The target is a HEPN domain-containing protein from the DPANN group.

Target sequence: MNTELMNWEQCKEEFIREVHVDYDKVRSILKMCAVRLRVLEQIQLDDETASIIAEDYYEIVKEYLTALMLTNGLKSSNHECLVSFFNQKYSDKDYEVKLLYELKKVRNRISYEGFFVDKSYVQRNKLEWQHIIELLDKEIKEKLKSN

Starting antibody Fv, numbered sequentially along each chain: VH: QVQLQESGPGLVKPSETLSLTCTVSGGSISTSGDYWGWIRQPPGKGLEWIGSIYHSGRTNYNPSLKSRVTISVDTSKNQFSLKMNSMTAADTAVYYCARGTRHRDEDGLISRSLTFDYWGQGTLVTVSS VL: QSALTQPPSVSGAPGQRVAISCTGSSAVIPGRGQLHWYQQLPRTAPKLLIYGTSKRRSGVPDRFSGSQSGTSASLVITGLQPEDEADYFCQSLDKNLNAQVFGTGTKVTVL

All structures and binding effects described here were computed rather than measured, and however plausible, they remain predictions.

## Step 1

Heavy-chain R58N/G108F/R112N was strongly disfavored by the calculation. R58, in CDR-H2, had formed a salt bridge with target E48. In CDR-H3, G108 had made no steady contact, while R112 had hydrogen-bonded backbone to backbone with target G114 and packed against G114, F115 and F116. The variant could not be placed reliably, so the individual effects were unresolved.

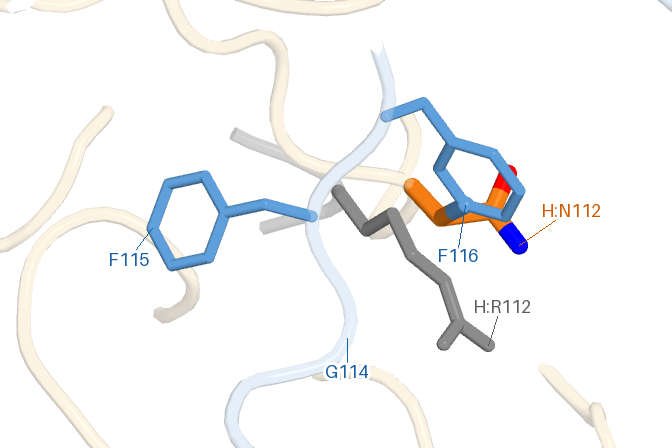
Heavy-chain R112N beside target G114, F115 and F116, with the old side chain gray, the new one orange and target residues blue. In every panel, a dashed line is a polar contact in that particular model; the text counts only contacts that most of the models share.

## Step 2

Light-chain Q34N was more likely to bind, by the model, and became the running best. The shorter CDR-L1 amide lost a hydrogen bond to the target G114 backbone but kept one to the E113 backbone and still packed against G114 and F115. Light-chain P30 gained contact with G114, so the loop may have fitted more closely.

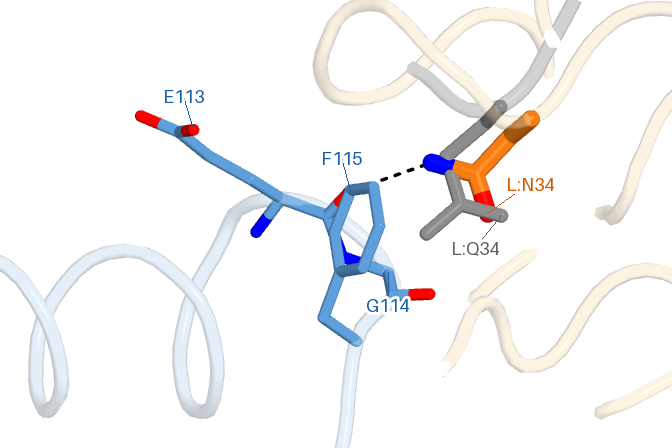
Light-chain Q34N with target E113, G114 and F115.

## Step 3

The calculation favored heavy-chain R102F/R104K, and both CDR-H3 changes were carried forward. F102 lay against target F116, as arginine had, and K104 preserved the salt bridge with target D118. An aromatic ring plausibly suited F116 better, but the contacts were unchanged and neither substitution was tested alone.

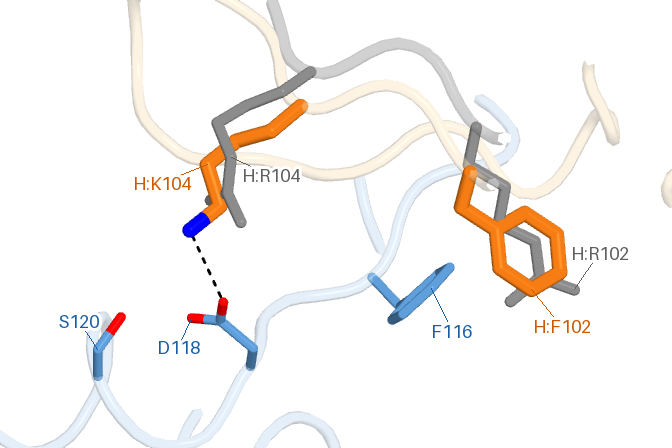
Heavy-chain R102F/R104K with target F116, D118 and S120.

## Step 4

Heavy-chain D105Q left the predicted likelihood of binding about the same and was not retained. This CDR-H3 position exchanged a salt bridge with target R109 for packing against F115. The new contact may have offset the lost one.

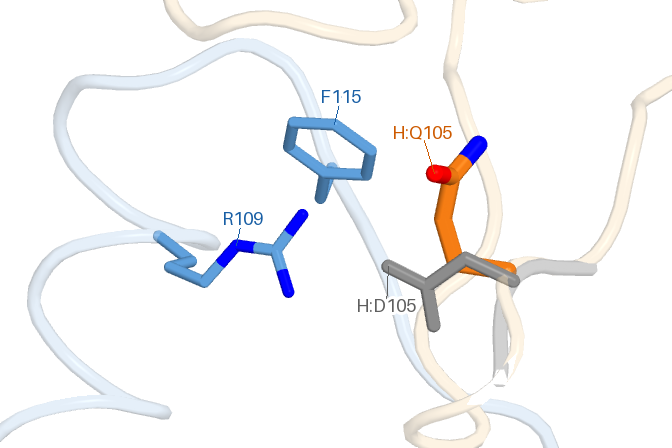
Heavy-chain D105Q with target R109 and F115.

## Step 5

With light-chain N34D, the design was far less likely to bind, by the model. N34 had hydrogen-bonded to the target E113 backbone and touched F115; with aspartate, no dependable complex emerged. Aspartate is similar in size but cannot donate a side-chain hydrogen bond to a backbone carbonyl, and its charge was probably unwelcome near acidic E113.

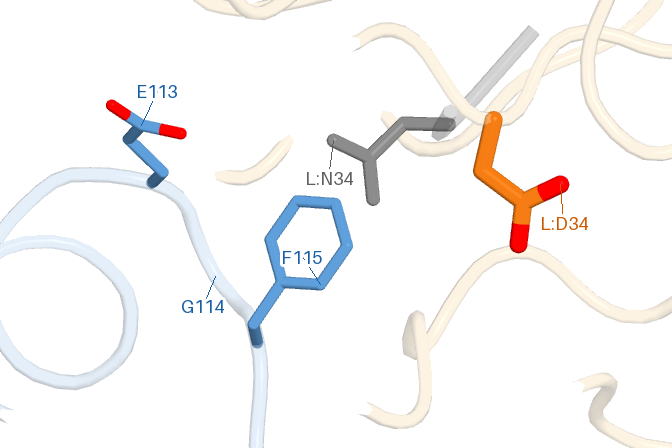
Light-chain N34D with target E113, G114 and F115.

## Step 6

Heavy-chain I110M with light-chain R32N/N34H was neither favored nor disfavored, and the running best stood. In CDR-H3, M110 reproduced isoleucine's backbone hydrogen bond with target F116 and its packing against F116 and D118. Light-chain position 32 remained peripheral, while H34 kept the bond to the target E113 backbone and packed against G114 as well as F115. Elsewhere, light-chain G31 lost its backbone bond with E113, and heavy-chain K104 came near the like-charged target R124.

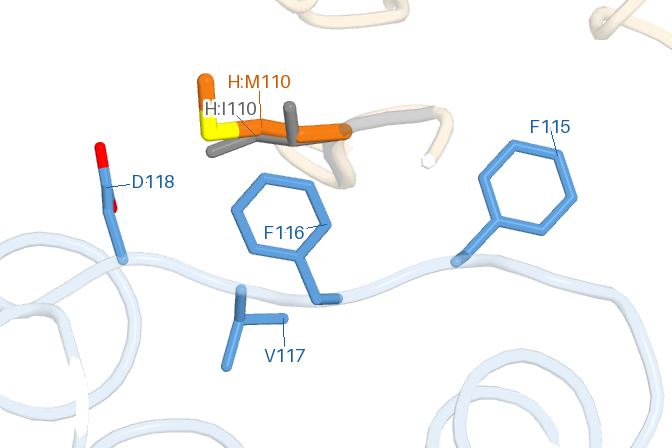
Heavy-chain I110M with target F115, F116, V117 and D118.

## Step 7

The calculation was essentially indifferent to heavy-chain D34L/I110M, which was set aside. Position 34, in CDR-H1, made no steady target contact with either side chain. M110 kept its backbone bond and packing with target F116, though not the contact with D118, suggesting that another flexible hydrophobic residue could serve here.

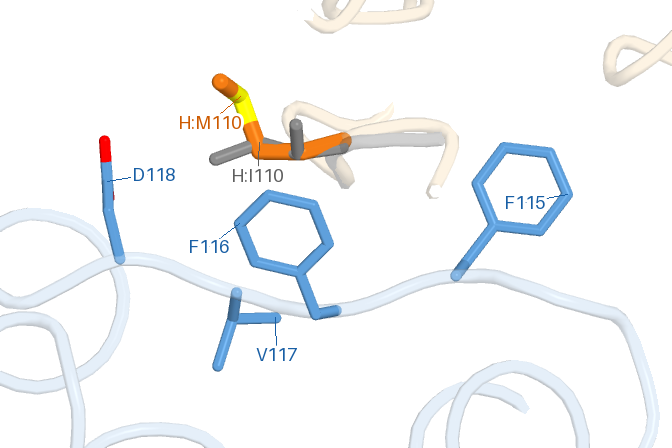
Heavy-chain I110M with target F115, F116, V117 and D118.

## Step 8

Light-chain L93E made binding less likely, by the model. This CDR-L3 leucine had only grazed target G114, and glutamate made no steady contact, although light-chain K95 gained a hydrogen bond to the backbone of target S111. The contacts did not explain the decline; leucine may have supported the neighboring loops.

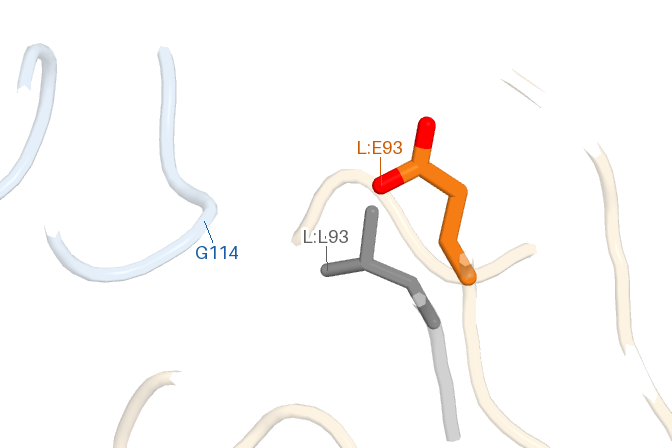
Light-chain L93E with target G114.

## Step 9

Light-chain G33M/K95W was heavily disfavored. In the running best, G33 in CDR-L1 had brushed target F115, and K95 in CDR-L3 had lightly touched target Y112. The model found no convincing placement for the variant. Either larger residue could have crowded the edge of the interface.

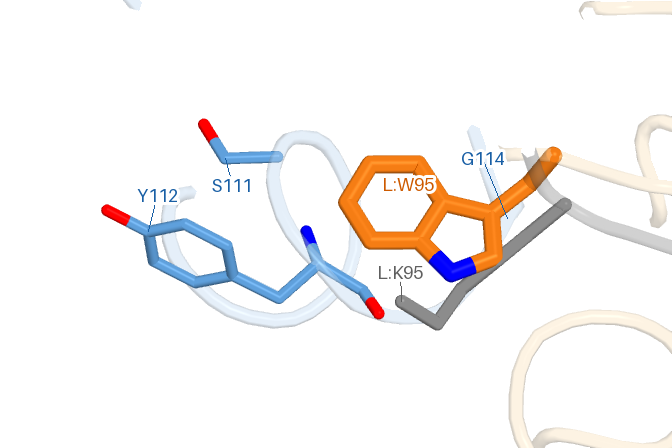
Light-chain K95W with target S111, Y112 and G114.

## Step 10

The model rated heavy-chain I110L/S111F with light-chain P30N much less likely to bind. Heavy-chain I110 had engaged target F116 and D118, heavy-chain S111 had rested against F115, and light-chain P30 against E113. The variant's binding geometry was too uncertain to interpret. A bulky ring replacing serine, or the loss of proline's rigidity, could have been responsible.

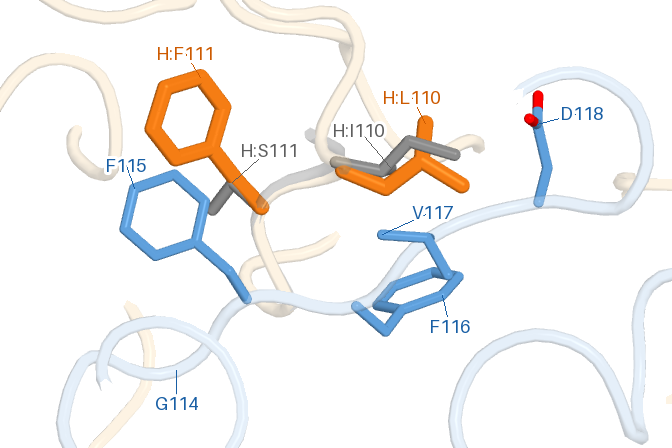
Heavy-chain I110L/S111F with target G114, F115, F116, V117 and D118.

## Step 11

Light-chain G31N was sharply disfavored by the calculation. This CDR-L1 glycine had made a backbone hydrogen bond with target E113, and the variant had no well-defined bound arrangement. Because that bond had disappeared without a net penalty in step 6, glycine's small size or backbone freedom probably mattered more than the bond itself.

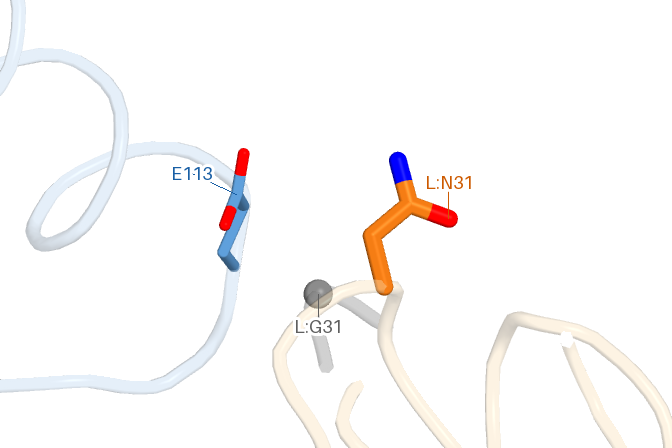
Light-chain G31N with target E113.

## Step 12

Light-chain P30A/N34Q/L93W was much less likely to bind, by the model. Locally, A30 still touched target E113, Q34 kept asparagine's contacts, and W93 packed against G114. Heavy-chain K104 gained a hydrogen bond to target S120 but approached R124, and heavy-chain R112 added one to the G114 backbone. However, heavy-chain D107 lost its salt bridge with target R109, and heavy-chain L109 lost contact with target V117 and Y121. The light-chain changes may have displaced CDR-H3.

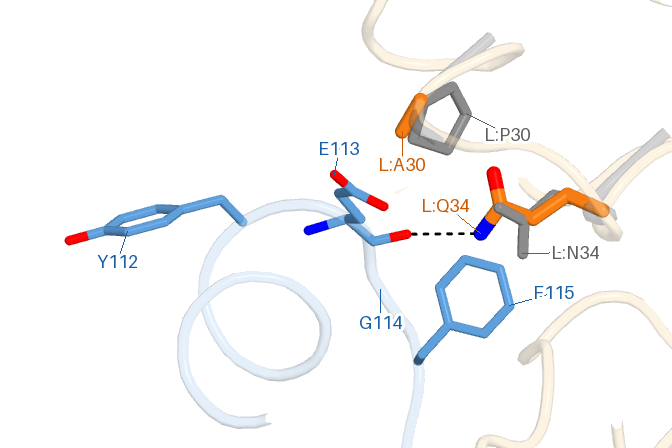
Light-chain P30A/N34Q with target Y112, E113, G114 and F115.

## Step 13

The calculation strongly disfavored heavy-chain R112S with light-chain L93R. S112 kept the backbone bond with target G114, added a further hydrogen bond there and still touched F116, but no longer packed against G114 or F115. R93 made no steady contact. Serine probably covered this surface less well than arginine's long side chain, although replacing L93 had also been costly in step 8.

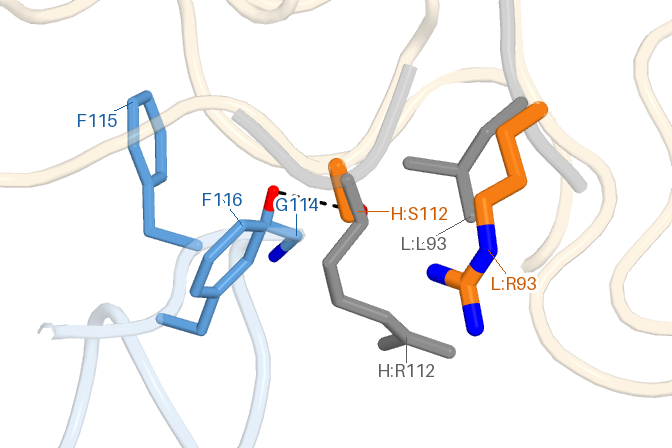
Heavy-chain R112S and light-chain L93R with target G114, F115 and F116.

## Step 14

Heavy-chain G108R/I110L/S111T was about as likely to bind as the running best, by the model, and was not kept. L110 and T111 preserved their predecessors' contacts with target F115, F116 and D118. Where glycine had skimmed target Y121 and R124, R108 packed against R124, bringing like charges together. Heavy-chain R58 gained packing against target E48, and light-chain N34 traded F115 packing for a bond to the G114 backbone. Leucine's tolerance here suggested that the other changes had driven the decline in step 10.

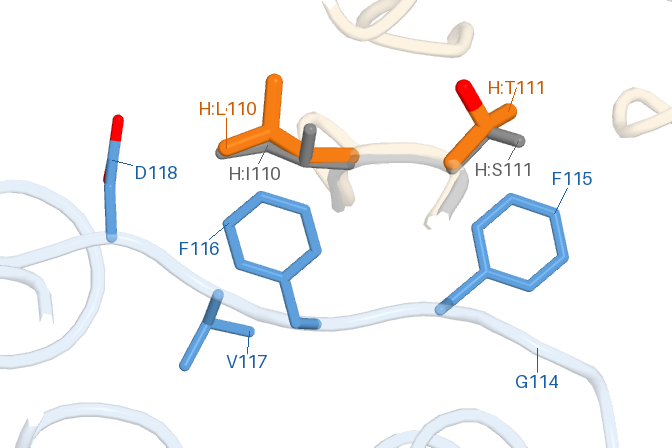
Heavy-chain I110L/S111T with target G114, F115, F116, V117 and D118.

## Step 15

Heavy-chain F102Y/D107S with light-chain G33Y was disfavored by a wide margin. Y102 still lay against target F116, and Y33 now packed against F115, while light-chain G31 lost its backbone bond with E113. S107 gave up the salt bridge with target R109 and only brushed R109 and Y121. Losing that charge pair or crowding CDR-L1 could each account for the result.

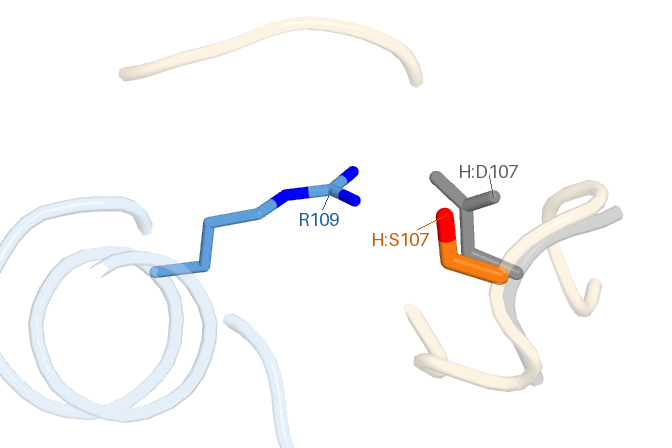
Heavy-chain D107S with target R109.

## Step 16

Heavy-chain F102Y/D105Q with light-chain N34H was more likely to bind, by the model, and became the running best. Y102 stayed against target F116. Q105 replaced the salt bridge to target R109 with a hydrogen bond and also packed against F115. H34 kept the bond to the E113 backbone and touched G114 as well as F115. Heavy-chain R58 gained packing against target E48, heavy-chain K104 neared target R124, and light-chain G31 lost its bond with E113. Broader coverage of the target loop may have helped, but each change had appeared earlier without a gain, so none could be credited individually.

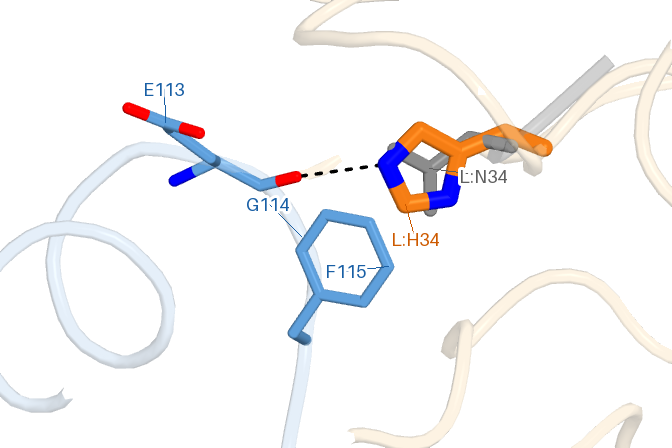
Light-chain N34H with target E113, G114 and F115.

## Step 17

Heavy-chain I110H was disfavored by the calculation. Histidine retained isoleucine's contacts with target F116 and D118, but nearby heavy-chain residues lost theirs: the K104 salt bridge with D118, the Q105 hydrogen bond to R109 and the S111 packing against F115. A flat, polar ring may have shifted CDR-H3 in a way that methionine and leucine had not.

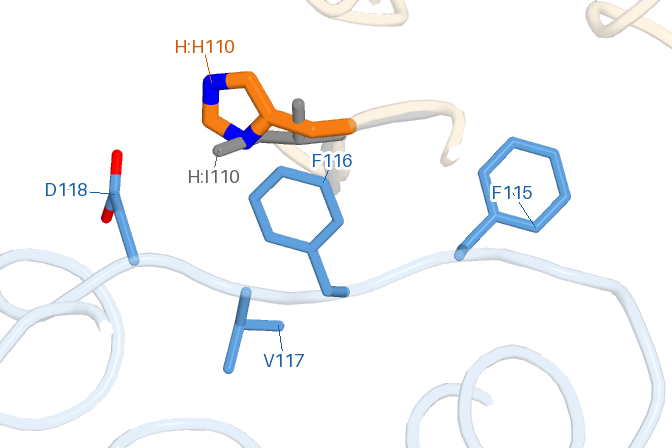
Heavy-chain I110H with target F115, F116, V117 and D118.

## Final design and interface preferences

The best design came from step 16 and carried heavy-chain R102Y/R104K/D105Q and light-chain Q34H. By the model, it was far more likely to bind than the starting Fv, and its interface was predicted with confidence.

Final sequence: VH: QVQLQESGPGLVKPSETLSLTCTVSGGSISTSGDYWGWIRQPPGKGLEWIGSIYHSGRTNYNPSLKSRVTISVDTSKNQFSLKMNSMTAADTAVYYCARGTYHKQEDGLISRSLTFDYWGQGTLVTVSS VL: QSALTQPPSVSGAPGQRVAISCTGSSAVIPGRGHLHWYQQLPRTAPKLLIYGTSKRRSGVPDRFSGSQSGTSASLVITGLQPEDEADYFCQSLDKNLNAQVFGTGTKVTVL

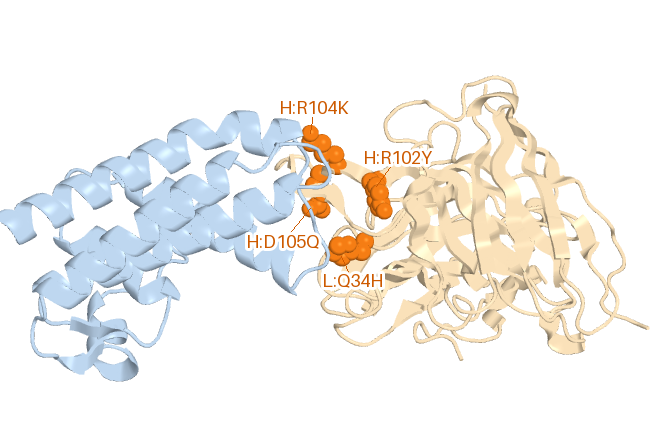
The final complex, with the target pale blue, the binder pale orange and side chains that differ from the start shown as orange spheres.

The predictions favored a binder that covered the target loop from E113 to D118, pairing with its backbone and packing around F115 and F116. Heavy-chain residues 109–112 formed the core: L109 against target R109, F115, V117 and Y121, an aliphatic or methionine side chain at 110, a small serine or threonine at 111, and the long R112. The improved designs also had an aromatic ring at heavy-chain 102 facing F116. Light-chain 34 suited a neutral hydrogen-bond donor, asparagine or histidine, directed at the E113 backbone.

Around this core, the favored designs kept complementary charges, with heavy-chain R58 opposite target E48, a basic residue at heavy-chain 104 opposite D118, and heavy-chain D107 opposite R109. Heavy-chain 105 accepted either aspartate or glutamine.

The clearest changes to avoid, in the calculation, were light-chain N34D, G31N and L93E and heavy-chain I110H. Enlarging light-chain G33, replacing light-chain P30, putting a bulky ring at light-chain 95 or heavy-chain 111, and replacing heavy-chain R58, D107 or R112 also appeared only in disfavored designs, although always alongside other changes.